Nuclear transport factor 2 from Entamoeba poses a mixed chemical problem. At this site, aromatic and aliphatic side chains from its helices and strands lie among the polar amides of glutamine and asparagine, so a binder has to cover greasy surface while accommodating groups that form hydrogen bonds.

Target sequence: MSQEQLIQFATQFVNVFYNAFDTNKANLANFFQQMSTLTFETSTVQGQQAVLEKIQSLPFSSTKHVVSVIDAQQIPSNGVTMVLIKVIGKLSIDNENPHLFTETFVLAQNNGNWFVLNDIMRLADI

The starting binder is a nanobody: QVQLQESGGGLVQPGGSLRLSCAASGTTYDILDAGWYRQAPGKERELVASISVLDGPKYAESVEGRFTISRDNVKNTLYLQMNSLKPEDTAMYYCRDFLLGSWGQGTQVTVSS

Co-folded model of the target and the binder:
Amino acid sequence: MSQEQLIQFATQFVNVFYNAFDTNKANLANFFQQMSTLTFETSTVQGQQAVLEKIQSLPFSSTKHVVSVIDAQQIPSNGVTMVLIKVIGKLSIDNENPHLFTETFVLAQNNGNWFVLNDIMRLADI
Amino acid sequence: QVQLQESGGGLVQPGGSLRLSCAASGTTYDILDAGWYRQAPGKERELVASISVLDGPKYAESVEGRFTISRDNVKNTLYLQMNSLKPEDTAMYYCRDFLLGSWGQGTQVTVSS
Repeated sequence: MSQEQLIQFATQFVNVFYNAFDTNKANLANFFQQMSTLTFETSTVQGQQAVLEKIQSLPFSSTKHVVSVIDAQQIPSNGVTMVLIKVIGKLSIDNENPHLFTETFVLAQNNGNWFVLNDIMRLADI
Repeated sequence: QVQLQESGGGLVQPGGSLRLSCAASGTTYDILDAGWYRQAPGKERELVASISVLDGPKYAESVEGRFTISRDNVKNTLYLQMNSLKPEDTAMYYCRDFLLGSWGQGTQVTVSS
């Protein structure tokens, strides 16, 4: 497997994820499962329903993610295929000036479908 | 979401060959992690071949050595080359994208003399 193919896969996931986040958060449901964990800033929740409720409860009327950097690595793990993805970009909330953000995903496969095992999101304007 | 379209099915004699194609339409979306499933009358859909960016092709035992899955990056098309076809290969064949979970509408393959 080439690094170019891995980045292509990661880029496509990130684009689909942020498009769903920015336009219809209900479309994120298929990316999360019982074991999925989200840390959004300092808040950590686990489980598909808890993750979706957290994302839907964010006090944001609108968002726009603009991605600047995507890095990806395959994670060696006991016969389980996983991908680590690091995103850096800018997030506009409620049409205000963009914030620098970073987001880290771990993707895993379950029954042939990719899902988000871990997601850590941080606004990074420091 | 992505709309997937299969083509290349048809009627073929035992021992014959067919090549199925699956293309995405409606948006710019690369088919990277995907597979072919089939469903015979009265049976569950079963995975017959898959391909991923992390692992190469994988095949069900019933088709290994006879079927070949491949992907054309330029045409953004997933293929299933089916050789040495048998009557038990008769089924509706579907492609599925593993990132979005999208299905195509299916293409019929019928192997009979």

Residues are numbered sequentially along each chain, not by an antibody scheme. All structures and effects on binding here come from computation, and none has been measured.

## Positions 28 and 54

Do the replacements T28D and L54F improve predicted binding? Yes. In CDR2, the binder's leucine lies against the target's M1, Q74, T81, V83 and W114. Phenylalanine gives up Q74 but reaches L6 and F9, plausibly filling this largely hydrophobic patch better, although the binder's D33 and V53 lose some packing. Position 28 has no lasting target contact either way. This variant cannot separate the two replacements, and both are carried forward.

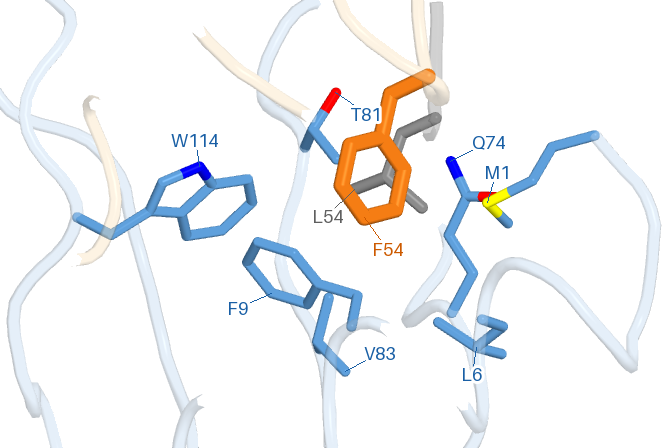
L54F, with the old side chain in gray, the new one in orange and target residues, including L6, F9 and W114, in blue. Dashes in these pictures mark polar contacts in a single prediction; some don't hold up in repeat predictions, and the text doesn't count them.

## Position 29

Does Y29N make a better or a worse binder in the model? A far worse one. The CDR1 tyrosine rests on the target's Q12 and V16, whereas asparagine keeps only Q12. A short amide probably cannot cover this helix as a broad ring does.

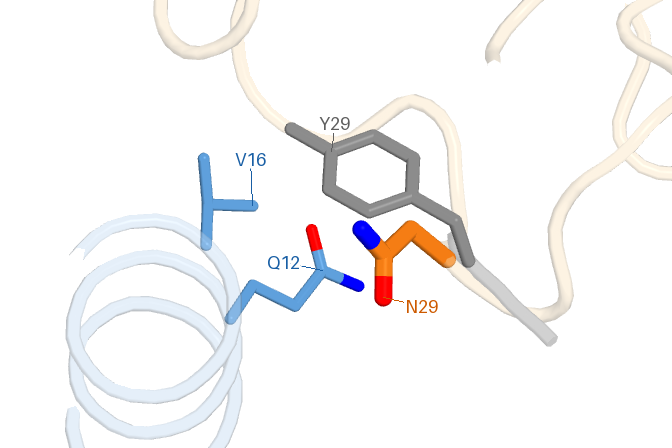
Y29N beside the target's Q12 and V16.

## Position 53

Could V53I give the binder a tighter hold? Yes, a tighter hold is predicted. Valine here touches only the target's Q5, while isoleucine also reaches M1 and F9. The extra carbon seems to bridge a gap to nonpolar neighbours, and this becomes the best design so far.

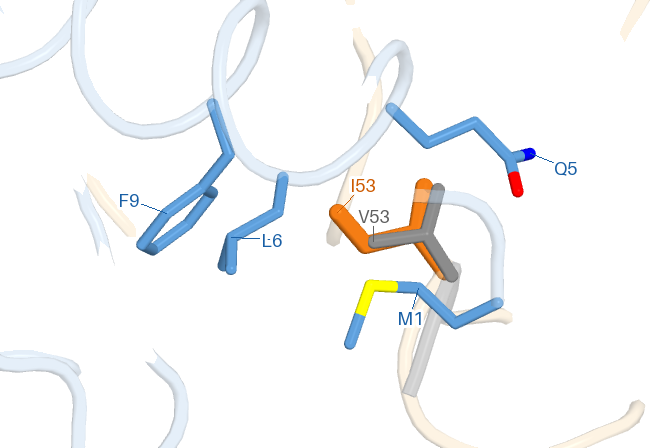
V53I with the target's M1, Q5, L6 and F9.

## Positions 32 and 54

Would L32Q with F54I hurt the binder's grip? Yes, predicted binding weakens greatly. Position 32 trades packing on the target's Q8 and F9 for a hydrogen bond to Q12, and position 54 loses L6, F9 and V83. The binder's D30 also loses its bond to Q8. Reduced cover around F9 is a likely cause, though the blame cannot be divided between the replacements.

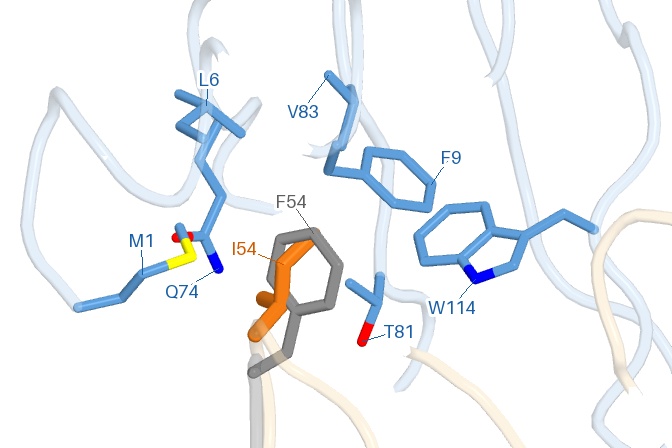
F54I among target residues including L6, F9, V83 and W114.

## Position 30

What is the computed effect of D30T? Neutral: binding is about the same. Like aspartate, threonine hydrogen-bonds to the target's Q8 and keeps a backbone bond to Q12. The negative charge appears unnecessary, but with no gain, D30 stays.

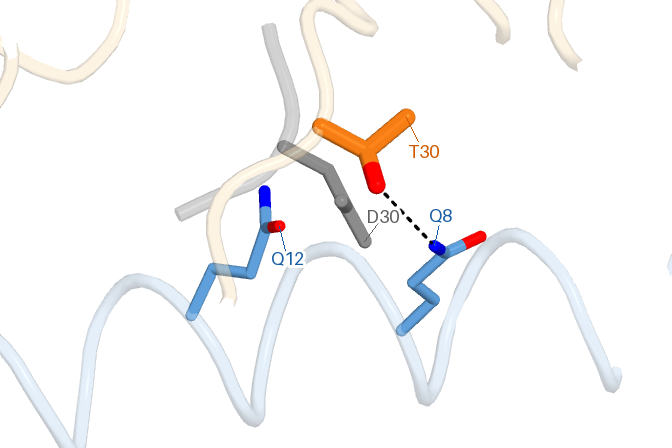
D30T next to the target's Q8 and Q12.

## Position 32

Does L32H improve predicted binding? No, it makes it worse. Leucine sits against the target's Q8 and F9, while histidine only grazes Q8 and Q12. The binder's D30 loses its bond to Q8, and I53 its contact with Q5. A flat, polar ring seems a poor fit for this space.

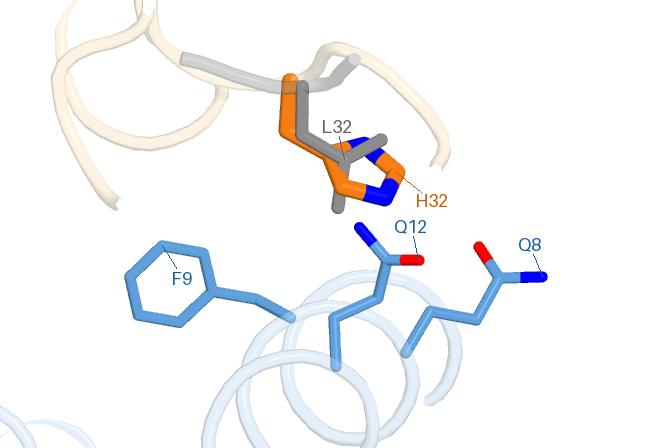
L32H near the target's Q8, F9 and Q12.

## Positions 32 and 53

Is the binder expected to be better or worse with L32I and I53V? Worse. I32 still meets the target's Q8 and F9, but V53 keeps M1 and Q5 while losing F9. That agrees with the earlier preference for isoleucine at 53, so the effect of L32I itself remains unclear.

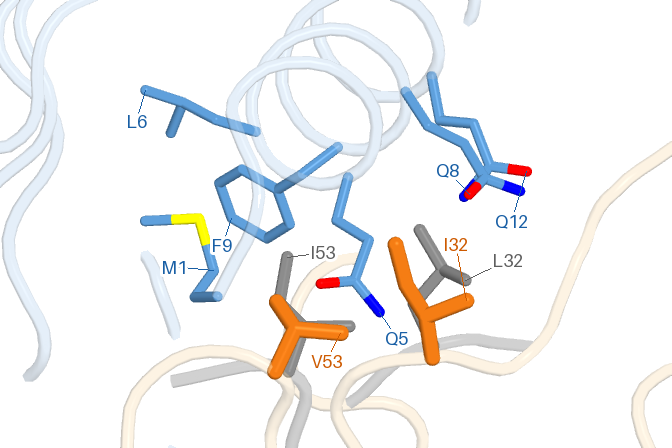
L32I and I53V with target residues including M1, Q5, Q8 and F9.

## Position 96

Could R96H tighten the hold? Yes, according to the prediction. By this stage the CDR3 arginine only brushes the target's N113. Histidine forms a hydrogen bond to it, and the binder's F98 now rests on N113 too. The shorter, stiffer side chain may place its nitrogen better, and H96 joins the best design so far.

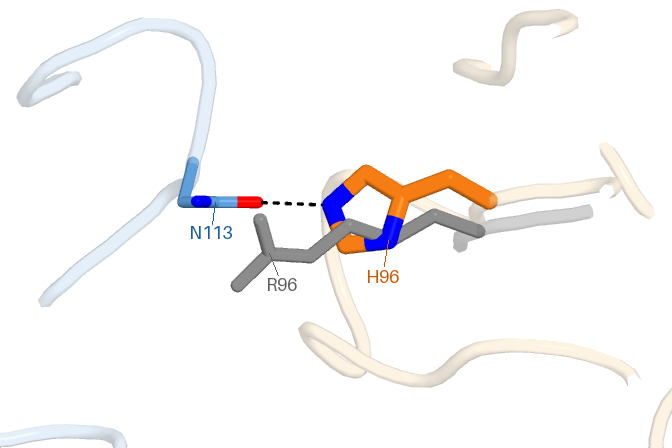
R96H beside the target's N113.

## Position 96 again

Would H96G hurt the grip? Yes, binding is predicted to weaken. Glycine has no side chain to bond with the target's N113, and the binder's F98 loses its contact there as well. Added loop flexibility might also contribute.

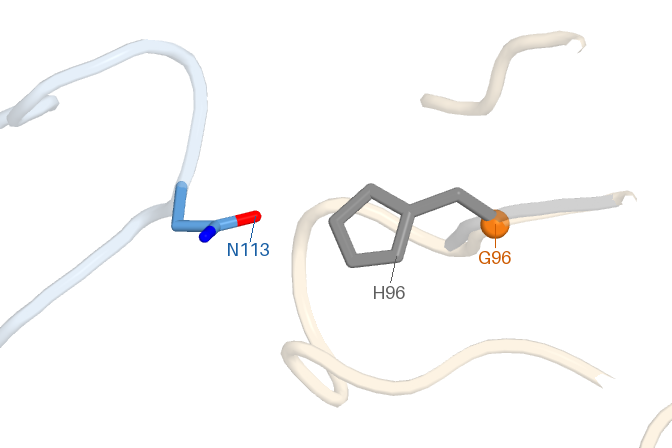
H96G beside the target's N113.

## Position 30 again

How does D30K affect modelled binding? It is essentially unaltered. The side-chain hydrogen bond to the target's Q8 disappears, while the backbone bond to Q12 survives. Since even a charge reversal is tolerated, the Q8 bond looks dispensable. The best design so far retains D30.

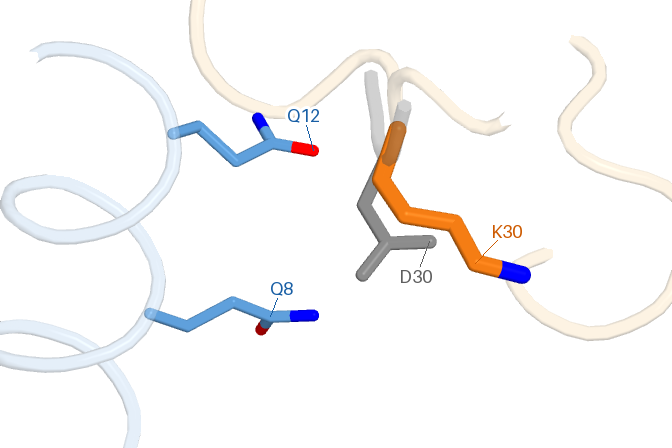
D30K with the target's Q8 and Q12.

## Positions 33 and 97

Do D33E and D97T improve predicted binding? No, they make it far worse. Glutamate keeps the hydrogen bond to the target's W114 and adds packing on F9 and W114, while position 97 loses a faint touch on N113. Elsewhere, the binder's H96 loses its bond to N113, F98 its backbone bond to W114, and D30 its bond to Q8. New contacts, including a bond from the binder's Y29 to the target's N15, apparently do not compensate. Either replacement could be unsettling CDR3.

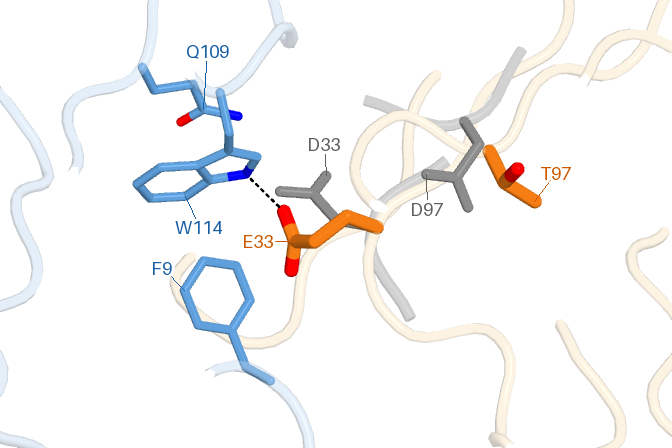
D33E and D97T with the target's F9, Q109 and W114.

## Position 54

Does F54L yield a better or a worse binder? A worse one, as modelled. Leucine picks up the target's Q74 but loses M1, L6 and F9, and the binder's I53 and L99 lose M1 and W114 respectively. This reversal isolates position 54 and supports crediting phenylalanine for the first variant's gain.

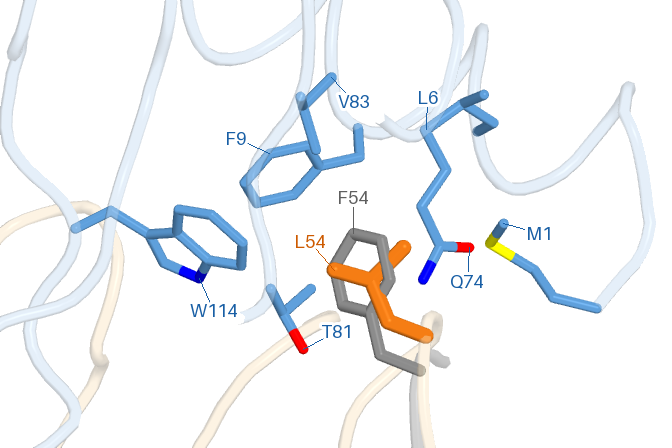
F54L among target residues including M1, L6, F9 and Q74.

## Another side chain at 96

Could H96T give a tighter hold? No, the expected hold is looser. Threonine can form hydrogen bonds, yet it makes no stable contact with the target, and the bond to N113 is gone. Polarity alone seems insufficient without the right reach and geometry.

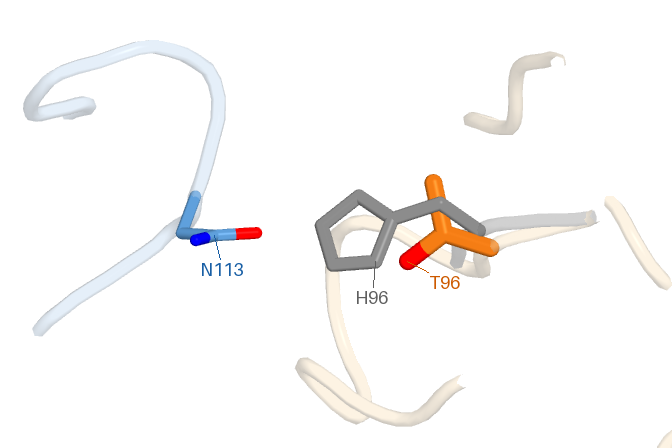
H96T near the target's N113.

## Positions 53 and 98

Would I53V with F98N hurt the grip? Yes, computed binding weakens. V53 keeps the target's F9 but loses M1 and Q5. N98 retains G112 and the backbone bond to W114 but no longer lies against N113. Valine at 53 is already disfavoured, so the cost of F98N, if any, is unknown.

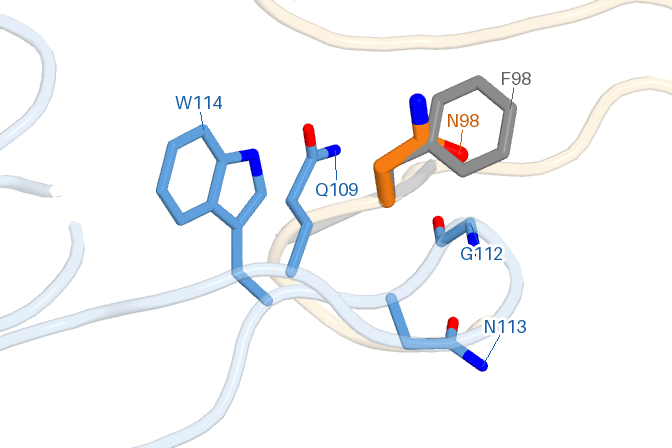
F98N with the target's Q109, G112, N113 and W114.

## Positions 30 and 98

What do D30K and F98R do to predicted binding? They leave it comparable. K30 leans on the target's Q8 instead of bonding to it and keeps its backbone bond to Q12. R98 loses N113 but hydrogen-bonds to the backbone of G112 and preserves the backbone bond to W114. Position 98 therefore seems not to require a ring. Neither replacement is adopted.

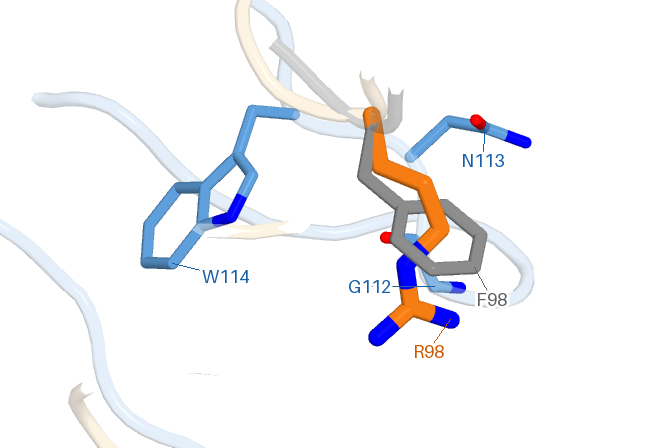
F98R with the target's G112, N113 and W114.

## Positions 29 and 54

Do Y29F and F54L improve predicted binding? No, it becomes far worse. F29 rests on the target's Q12 just as tyrosine does, while L54 gains Q74 but loses L6, F9 and V83. The drop exceeds that of F54L alone, suggesting that the tyrosine hydroxyl matters, although the contacts at 29 do not show why.

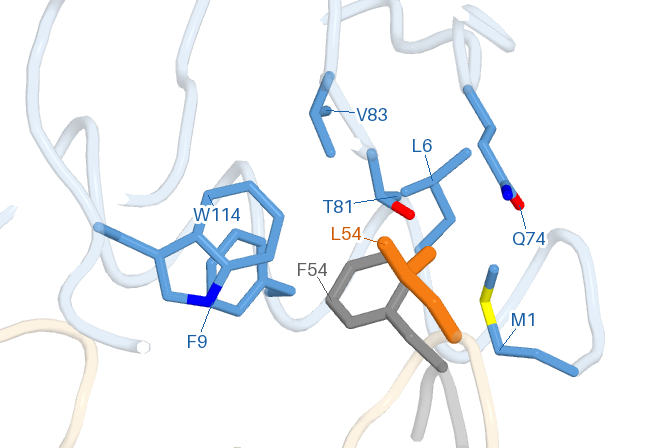
F54L with target residues including L6, F9, V83 and W114.

## What this target wants

The best design overall carries T28D, V53I, L54F and R96H. Its modelled interface is confident, and it is predicted to bind far better than the starting nanobody.

Final sequence: QVQLQESGGGLVQPGGSLRLSCAASGTDYDILDAGWYRQAPGKERELVASISIFDGPKYAESVEGRFTISRDNVKNTLYLQMNSLKPEDTAMYYCHDFLLGSWGQGTQVTVSS

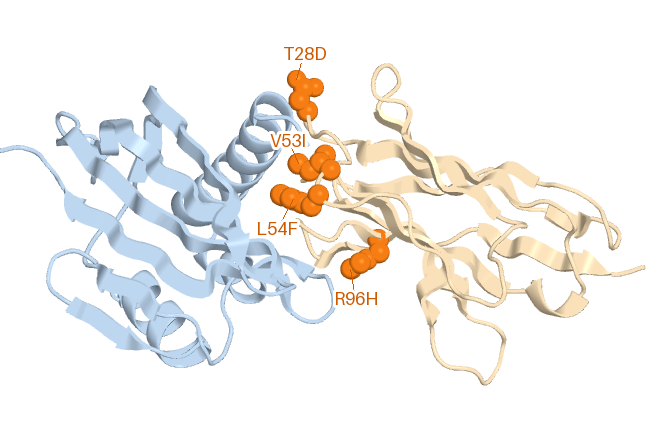
The final complex, with the target in pale blue, the binder in pale orange and side chains that differ from the start as orange spheres.

The predictions favour close hydrophobic cover around the target's F9: leucine at binder position 32, isoleucine at 53, and phenylalanine at 54, which spans from L6 and F9 to V83 and W114. The binder's L99 and L100 extend that cover to the target's F13 and V16, though neither is varied here. At the polar margins, the predictions favour tyrosine at 29 against the target's Q12 and histidine at 96 bonded to N113.

Binder positions 30 and 98 appear more forgiving, perhaps because they bond to the target through their backbones, and D28 has no demonstrated role. The predictions argue against smaller side chains at 53 and 54, histidine at 32, asparagine at 29, glycine or threonine at 96, and the pairing of D33E with D97T, which adds local contacts but costs CDR3 its hydrogen bonds to the target's N113 and W114.